Designing an antibody Fv against the methyltransferase RsmD

This site posed a mixed chemical problem: an antibody had to satisfy charged side chains and a cluster of glutamines while also covering aromatic rings, on a surface built from helices and a strand. The target was the bacterial 16S rRNA methyltransferase RsmD. All structures and outcomes here came from a prediction model, so they may not reflect real binding.

Target sequence: MRIIAGLHRGRRLKVPKNLPVRPTTDRAREALFSILNHKVNFSEVHVLDLYSGTGSIGIEFCSRGCHAVTSVDADHKCVQFVQQTAEELKLPIQTFRSTAQNYLSKCAQPYDLIFADPPYTEGKEEFAKMVQLIQERKLLNPNGWFILEHSEQLSFSHENGFLEERKYGGCVFSFFQLTN

Starting Fv: VH: QVQLVQSGAEVKKPGSSVKVSCKASGGSFETRPIGWVRQAPGQGLEWVGSVIPGTGITNYARKFQGRVTITADKSSNIAYMELTSLRFEDTAVYYCARLWKTQIVDDDMLISYYIDVWGQGTTVTVSS VL: QSALTQPPSASGSPGQSVTISCTGTYNDPSFKYYISWYQQHAGKVPKLMIFEDEFRASGVPDRFSGSKSGNTASLTVSGLQAEDEADYYCSSNVDPLGALVFGGGTKLTVL

Predicted complex (target, then binder):
């Protein structure tokens, strides 16, 4: 796993082989962060990284100047890896072992940016429930973003708060904001 | 690879003090609590207390408050436990331990700890 | 007052299953926290076996499992082997400041 830009640019992280993770391409991460570079000031956002896996997204935010990242994954080995990595690199990442749905139902605070990369084995209904929970509990600050990574076989353009989607190499990033 | 290496065995008289050291190697020292657990001969495990090396925040079991001081030196990665006014019943093996911090995602959002690394133990014998 | 009660002993024959209980007092606040389990062979340093109620520490055989329900946590050893003979301790937190408590320990004998 490679950090693309910022303070830790070019650093390679040794990922344990026993982690149950889907590889995220450097290309997809570059594309996402190129878009975000035009939408957010990294130093001023509190980020929630759901289904964080190896933490590649949250770690990249920290490398680009983010001072507050929350990393959530249901797998204890992934959580331990992210927590250890954050300690070694002195990254501002707080970790939780939880399902995304449970975390979103219990968390006490909204975020400026929420990212989710759920396994493709989860159905469209589970993704829609996540969007609904974020809307109902108002888990985004004003002008905050929810970003869902999913396969190109799915579309969320009819969901409440949907704004746009961007396609990269068989995956799609769907962008949402809170509605009234 | 994290290891905790403790100072050697000590023989003390009642009323005196003992100071046991615990050197941590590998891993982060500042953010992980270093705890102390004792075991008297033929007895179970007993919590003494802990310190968070980065902040100096301590936690002492009620039984030891007023007699125990737990400290950490970040520059050397050494934690210390000092027990004063020693009694015969303080004869035990004293373990240092590194704690893993985790947070429970429920209605209370409590922080929970468990011991992931143990030191080899230091035998403290209190005899006249 | 938090107190974790374990049976002082347990036994089984090779290949059998044994369950060791760890019970808190009524409405024990320590049971809001995760339970961990430690194994200690005679004359040895304790070793983490189970953390966060149910997960095995690295290198712990699959025959060890943990669970928690209500005010009782359980450590189950299936397919009992001679090397499983040891003392077993449960542990939890007693307050939000992170103080730990241990059960009294269970001596597991393999017959």
């Amino acid at each position: 796993m490679r950090i693309i830009a910022g303070l830790h640019r070019g650093r390679r992280l040794k990922v344990p082989k026993n982690l149950p993770v889907r590889p995220t391409t450097d290309r997809a991460r570059e594309a996402l962060f190129s878009i975000l570079n035009h939408k957010v000031n990294f130093s001023e956002v509190h980020v929630l990284d759901l289904y964080s896996g190896t933490g590649s997204i949250g770690i990249e935010f920290c490398s680009r100047g983010c001072h507050a990242v929350t990393s959530v994954d249901a797998d204890h080995k992934c959580v331990q890896f992210v927590q250890q990595t954050a300690e070694e690199l002195k990254l501002p990442i707080q970790t939780f072992r939880s399902t995304a749905q449970n975390y979103l139902s219990k968390c006490a605070q909204p975020y400026d940016l929420i990212f989710a990369d759920p396994p493709y084995t989860e159905g469209k209904e589970e993704f829609a429930k996540m969007v609904q929970l974020i809307q109902e509990r108002k888990l985004l600050n004003p002008n905050g973003w929810f970003i869902l990574e999913h396969s190109e076989q799915l579309s969320f353009s009819h969901e409440n708060g949907f704004l746009e989607e961007r396609k990269y190499g068989g995956c799609v990033f769907s962008f949402f904001q809170l509605t009234n | 690879q994290v290891q905790l290496v403790q100072s050697g065995a000590e023989v003390k008289k009642p009323g005196s003090s003992v100071k046991v050291s615990c050197k941590a190697s590998g891993g982060s020292f500042e953010t992980r609590p270093i705890g102390w657990v004792r075991q008297a001969p033929g007895q179970g495990l007993e919590w003494v207390g802990s310190v968070i090396p980065g902040t100096g925040i301590t936690n002492y079991a009620r039984k030891f408050q007023g007699r125990v001081t737990i400290t950490a030196d970040k520059s050397s990665n050494i934690a210390y436990m000092e027990l004063t006014s020693l009694r015969f019943e303080d004869t035990a093996v004293y373990y240092c331990a590194r704690l893993w911090k985790t947070q429970i995602v429920d209605d209370d959002m409590l922080i929970s700890y468990y011991i992931d690394v143990w030191g080899q133990g230091t035998t403290v014998t209190v005899s006249s | 007052q938090s107190a974790l009660t374990q049976p002082p002993s347990a036994s089984g024959s090779p290949g059998q299953s044994v369950t060791i209980s760890c019970t808190g007092t009524y409405n024990d606040p320590s049971f809001k926290y995760y339970i961990s389990w430690y194994q200690q062979h005679a004359g040895k340093v304790p070793k983490l076996m189970i953390f966060e109620d149910e997960f095995r520490a690295s290198g712990v055989p699959d025959r060890f499992s943990g669970s928690k329900s209500g005010n009782t946590a359980s450590l189950t050893v299936s397919g009992l082997q001679a090397e499983d003979e040891a003392d077993y301790y449960c542990s939890s937190n007693v307050d939000p400041l992170g103080a730990l408590v241990f059960g009294g320990g269970t001596k597991l004998t393999v017959l």

Numbering runs sequentially along each chain rather than following an antibody scheme. Binder residues are labelled heavy-chain or light-chain, and "the parent" means the best design at that point, from which each mutant was made.

1. The first mutant combined heavy-chain D107E with light-chain E52K. Both original residues formed salt bridges, the aspartate with target Lys106 and the glutamate with target Arg97. This variant was predicted to bind far less tightly than the parent. The Fv shifted to a different pose, where the new glutamate had no stable contact and the lysine only grazed target His67, Pro92 and Gln94. A positive charge facing Arg97 was probably unwelcome, although lengthening the other acid may also have hurt.

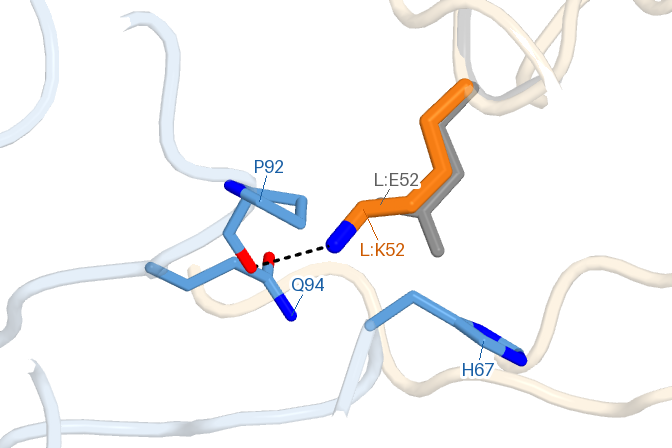
Light-chain E52K near target His67, Pro92 and Gln94, with the old binder laid onto the new pose; the old side chain is gray, the new one orange and target residues blue. Here and below, any dashes link polar atoms that lie close in one sampled model; the discussion ignores those that don't recur across predictions.

2. Light-chain Y34L and E52I replaced two partners of target Arg97, a hydrogen-bonding tyrosine and the salt-bridging glutamate. Together they severely impaired modelled binding. Neither new side chain kept hold of the target. CDR-H3 gained hydrogen bonds to the backbone of target Thr95 and Arg97, but lost its links to target Asn102 and Lys106. Aliphatic groups cannot accept hydrogen bonds from an arginine, which likely explains part of the loss.

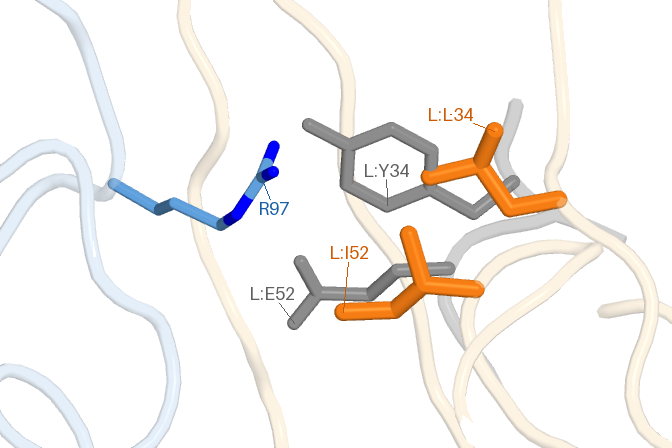
Light-chain Y34L and E52I beside target Arg97.

3. Light-chain A99S added a hydroxyl in CDR-L3, where the alanine had no lasting contact with the target. The mutant roughly matched the parent in predicted binding and was not kept. The serine made no stable contact either, so the hydroxyl apparently had nothing on the target to work with.

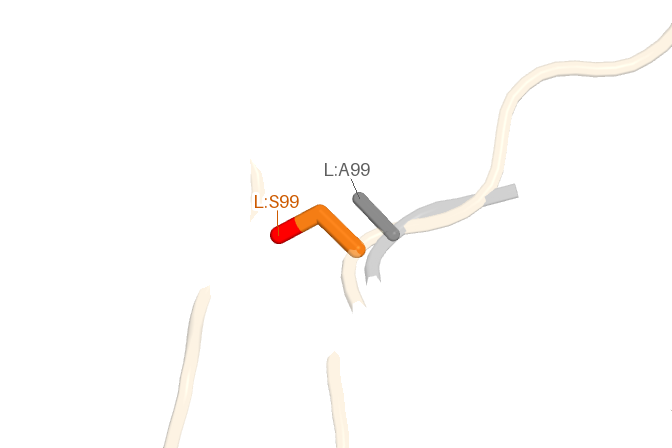
Light-chain A99S, with no target residue close enough to be drawn.

4. Heavy-chain Q103N shortened a CDR-H3 glutamine that hydrogen-bonded to target Gln94 and lay against Phe96. My read from the model was a probable gain in affinity, and this mutant became the parent. The asparagine stayed against Phe96 but bonded to the backbone of target Thr95, while heavy-chain Trp100 lost contact with target Gln84. A shorter amide has less freedom to give up on binding, and this one seemed to have the right reach for the strand backbone.

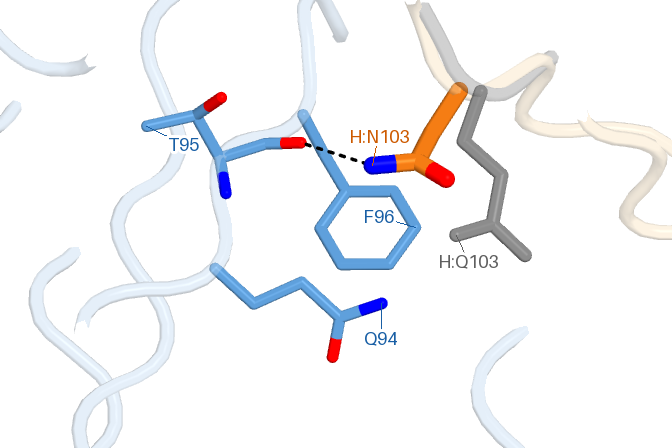
Heavy-chain Q103N with target Gln94, Thr95 and Phe96.

5. Heavy-chain R32F came with light-chain F55V. The CDR-H1 arginine had formed a salt bridge with target Glu87, and the CDR-L2 phenylalanine had covered target His76 and Arg97. According to the model, the pair sharply decreased binding. The new phenylalanine touched Glu87 without pairing its charge, and the valine reached only Arg97. Several other packing contacts disappeared. A new hydrogen bond from heavy-chain Thr31 to Glu87 and a salt bridge from heavy-chain Asp106 to target Lys106 apparently could not compensate.

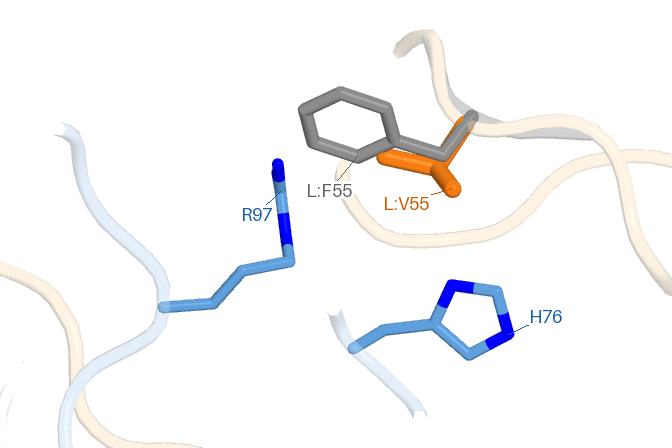
Light-chain F55V with target His76 and Arg97, the old binder laid onto the new pose.

6. Heavy-chain N103R was paired with light-chain F51Y. The asparagine had bonded to the target Thr95 backbone and touched Phe96, while the framework phenylalanine had rested against target His76 and Gln80. This variant lost predicted affinity. The tyrosine hydrogen-bonded to both His76 and Gln80, and light-chain Tyr34 picked up a bond to target Arg97. The arginine, however, lay along target Gln94 and Phe96 without the backbone bond. I suspect that its length and charge suited the strand poorly.

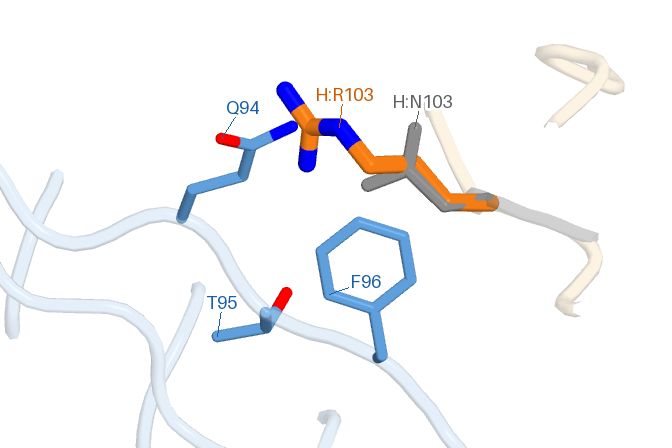
Heavy-chain N103R with target Gln94, Thr95 and Phe96.

7. Heavy-chain V105I and Y114L both fell in CDR-H3. The valine had sat among target Phe96, Ser98, Tyr103 and Lys106, and the tyrosine had hydrogen-bonded to target Gln80. The mutant was expected to bind much less tightly than the parent. Isoleucine kept the valine's contacts and added target Asn102 and a backbone bond to Arg97. Leucine had no lasting contact, and light-chain Phe51 also came away from Gln80. Leaving Gln80 without these partners seemed the likelier problem, though crowding by isoleucine could not be excluded.

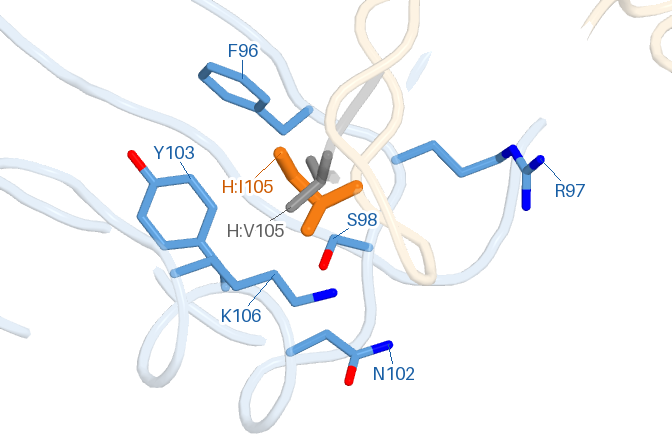
Heavy-chain V105I among target Phe96, Arg97, Ser98, Asn102, Tyr103 and Lys106.

8. Heavy-chain N103S shrank the residue that met target Thr95 and Phe96, and light-chain F51W enlarged the ring against target His76 and Gln80. These swaps badly impaired predicted binding. The model could not place the Fv with confidence, so there were no new contacts to interpret. Serine may have been too short or tryptophan too bulky, but either idea was only a guess.

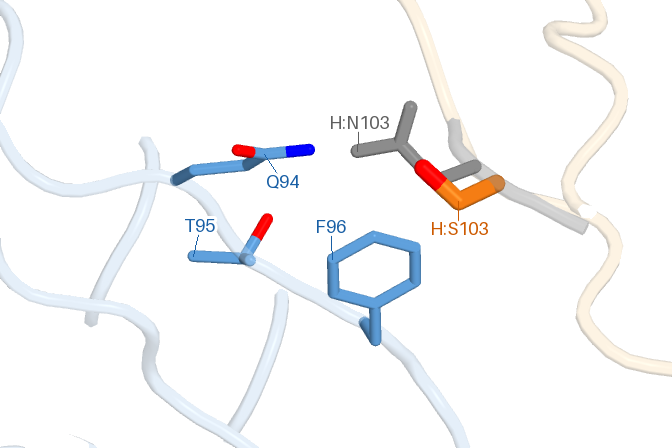
Heavy-chain N103S with target Gln94, Thr95 and Phe96.

9. Heavy-chain N103V was combined with light-chain F51Y, again replacing the asparagine at target Thr95 and Phe96 and the phenylalanine at His76 and Gln80. This binder about matched the parent in the model, and the parent stayed. The valine touched Phe96 and formed a backbone-to-backbone bond with target Arg97, although heavy-chain Val105 lost Phe96. The tyrosine made the same bonds as in mutant 6. Since those two mutants differed only at heavy-chain 103, valine was the better fit there than arginine, perhaps because it is compact and favors strand geometry.

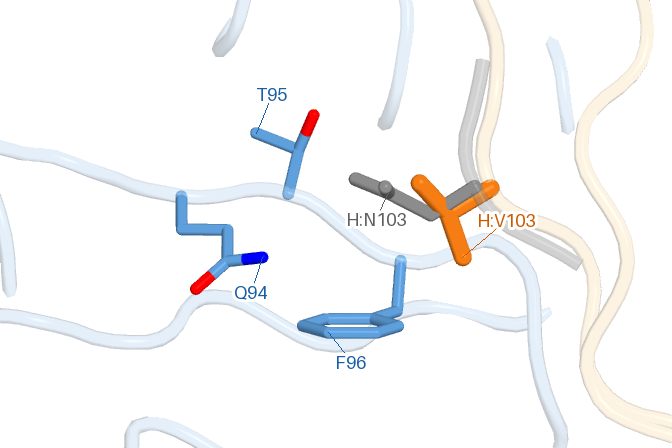
Heavy-chain N103V with target Gln94, Thr95 and Phe96.

10. Heavy-chain R32S and light-chain F51R replaced the arginine paired with target Glu87 and the ring against target His76 and Gln80. The prediction here pointed to a large loss in affinity. No reliable binding geometry emerged, so contacts could not explain the result. On chemical grounds, serine could not replace the salt bridge, and the new arginine may have put positive charge too near target Arg97.

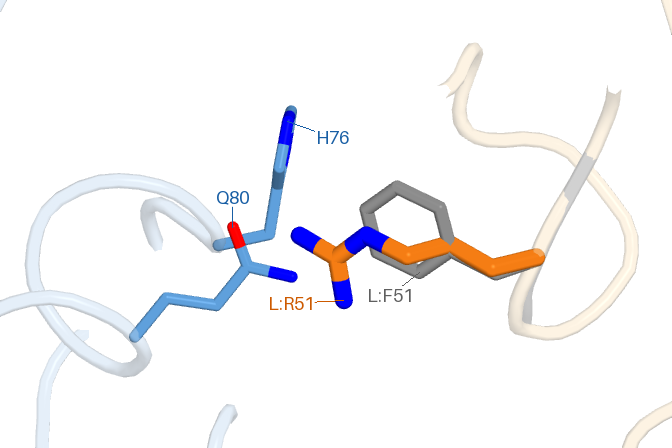
Light-chain F51R with target His76 and Gln80, the variant laid onto the earlier design's pose.

11. Heavy-chain D107E returned, this time with light-chain F55E. The aspartate had paired with target Lys106, and the phenylalanine had covered target His76 and Arg97. The model showed a steep decrease in binding. Light-chain Glu55 looked well placed, with a hydrogen bond to His76 and a salt bridge to Arg97. But heavy-chain Glu107 again found no stable partner, and light-chain Phe51 lost target Gln80. The extra methylene may have misplaced the heavy-chain acid, or burying a charge where a ring had been may have cost more than the new bonds repaid.

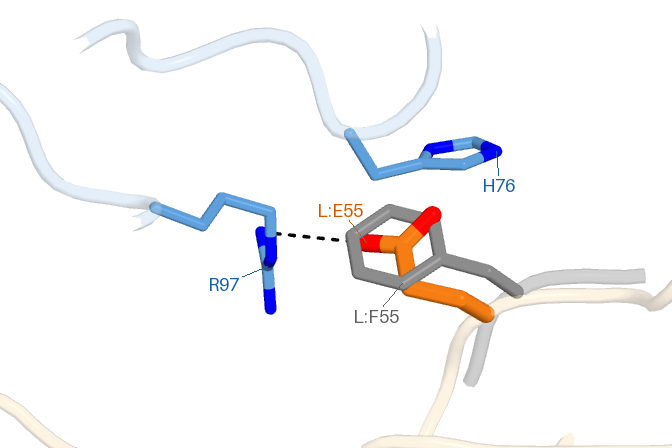
Light-chain F55E with target His76 and Arg97.

12. Heavy-chain N103Q restored the original glutamine at the position facing target Thr95 and Phe96, while light-chain F55G removed the ring over target His76 and Arg97. The variant lost a great deal of predicted affinity, and its placement on the target was uncertain. It differed from the starting Fv only by the glycine, and that Fv had a defined interface. This suggested that light-chain Phe55 was important, although undoing Q103N probably contributed.

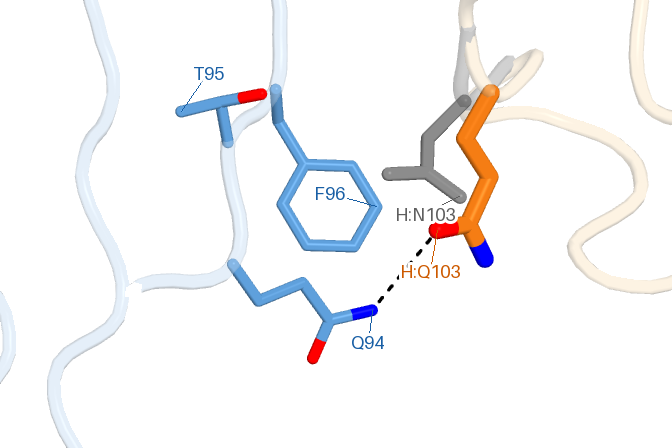
Heavy-chain N103Q with target Gln94, Thr95 and Phe96.

13. Heavy-chain V105L came with light-chain F51Q. The valine had nestled among target Phe96, Ser98, Tyr103 and Lys106, and the phenylalanine had touched target His76 and Gln80. Computed binding was much weaker than the parent's. Leucine traded Ser98 for target Asn102, and glutamine bonded to Gln80 but left His76. Heavy-chain Arg32 also lay less closely against target Glu87. A poorer fit for leucine, the missing cover on His76, or both could have been responsible.

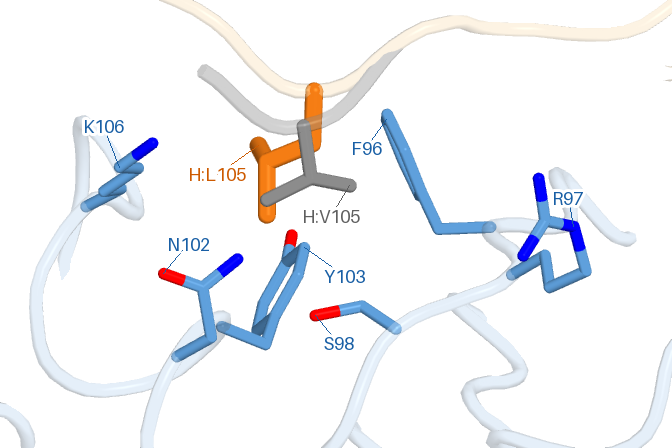
Heavy-chain V105L among target Phe96, Arg97, Ser98, Asn102, Tyr103 and Lys106.

14. Heavy-chain Y114R and light-chain F51L changed two neighbors of target Gln80: the tyrosine that hydrogen-bonded to it, and the phenylalanine that touched both it and His76. The pair improved predicted binding and gave a new parent. Arginine kept the bond to Gln80, while leucine only brushed His76. Heavy-chain Trp100 regained target Gln84, and heavy-chain Asp106 gained a backbone hydrogen bond with target Lys106. A long, flexible donor may have served Gln80 while letting CDR-H3 settle better, but neither swap was tested alone.

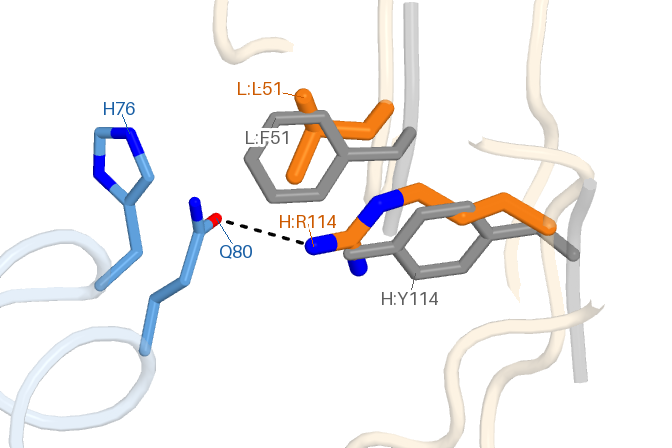
Heavy-chain Y114R and light-chain F51L with target His76 and Gln80.

15. Light-chain L51F put the phenylalanine back where leucine had just skimmed target His76, and light-chain L97N changed a CDR-L3 residue with no stable target contact. This mutant outbound the parent in the model and took its place. The ring rested against His76, while the asparagine stayed clear of the target. Heavy-chain Val105 lost target Phe96, and heavy-chain Asp106 lost its backbone bond. Better cover of His76 was the simplest explanation, though an indirect effect of L97N remained possible.

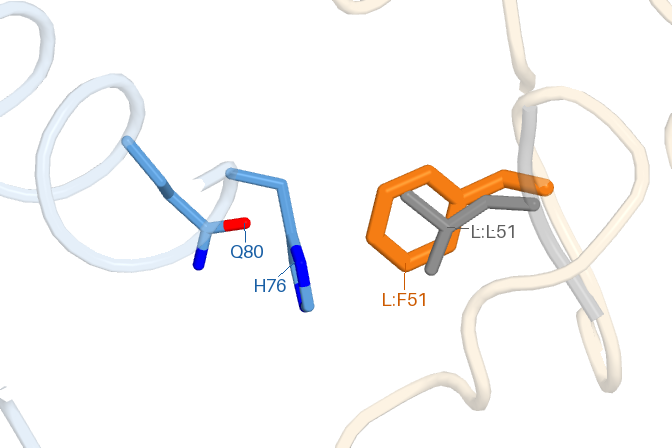
Light-chain L51F with target His76 and Gln80.

16. Heavy-chain D106Y and light-chain E52F exchanged two acids for aromatics. The aspartate had only glancing contact with target Asn102 and Lys106, whereas the glutamate formed the salt bridge with target Arg97. My read of the prediction was a large loss in affinity. The tyrosine merely grazed Asn102. The new phenylalanine lay against target His76 and Arg97, while heavy-chain Ile104 and light-chain Phe55 both lost Arg97. The ring probably displaced useful neighbors as well as removing the countercharge.

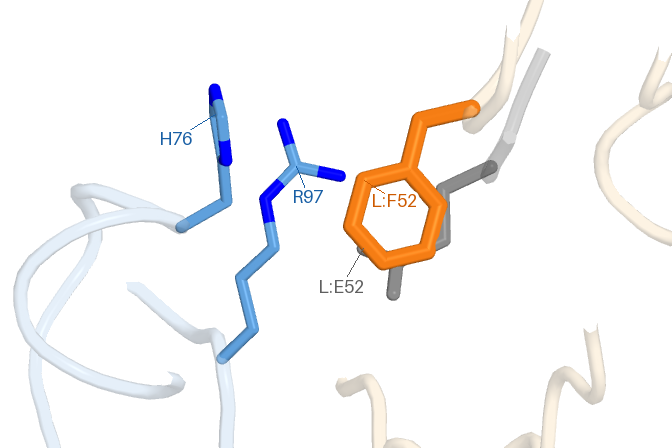
Light-chain E52F with target His76 and Arg97.

The best design was mutant 15, carrying heavy-chain Q103N and Y114R and light-chain L97N. It had a confidently modelled interface and was predicted to bind far better than the starting Fv.

Final Fv: VH: QVQLVQSGAEVKKPGSSVKVSCKASGGSFETRPIGWVRQAPGQGLEWVGSVIPGTGITNYARKFQGRVTITADKSSNIAYMELTSLRFEDTAVYYCARLWKTNIVDDDMLISYRIDVWGQGTTVTVSS VL: QSALTQPPSASGSPGQSVTISCTGTYNDPSFKYYISWYQQHAGKVPKLMIFEDEFRASGVPDRFSGSKSGNTASLTVSGLQAEDEADYYCSSNVDPNGALVFGGGTKLTVL

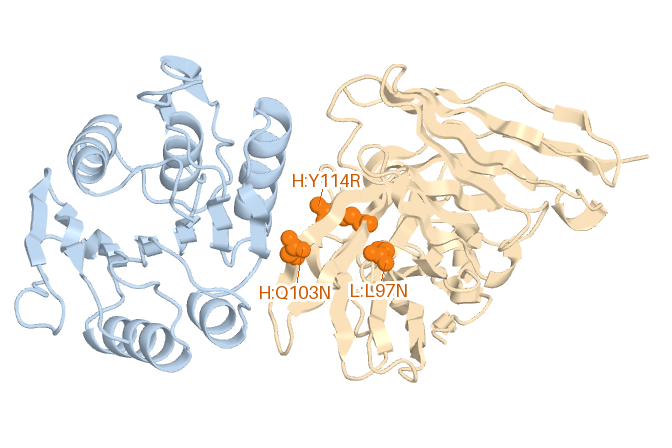
The whole final complex, with the target pale blue, the binder pale orange and side chains that differ from the start as orange spheres.

The predictions favored a CDR-H3 fitted closely to the target strand. Heavy-chain 103 did well with a compact residue, and asparagine there reached the Thr95 backbone while touching Phe96. Heavy-chain Asn103 and Val105 both made backbone bonds to target Arg97. Heavy-chain Val105 and Met109 supplied nonpolar contact around target Tyr103 and Lys106, and heavy-chain Trp100 covered target Gln80, Gln83 and Gln84.

Around that loop, the model favored an acid at light-chain 52 for target Arg97, an arginine at heavy-chain 32 for Glu87, and a hydrogen-bond donor at heavy-chain 114 for Gln80. It also favored phenylalanines at light-chain 51 and 55 over target His76, and aspartate at heavy-chain 107 beside Lys106.

The predictions argued against removing either of those salt bridges, replacing light-chain Phe55, lengthening heavy-chain Asp107 or enlarging heavy-chain Val105. Those swaps all came in pairs, so individual blame remains uncertain. Several mutants also gained hydrogen bonds yet lost predicted affinity, so a new polar contact was a poor reason to give up an existing charge pair or a well-seated ring.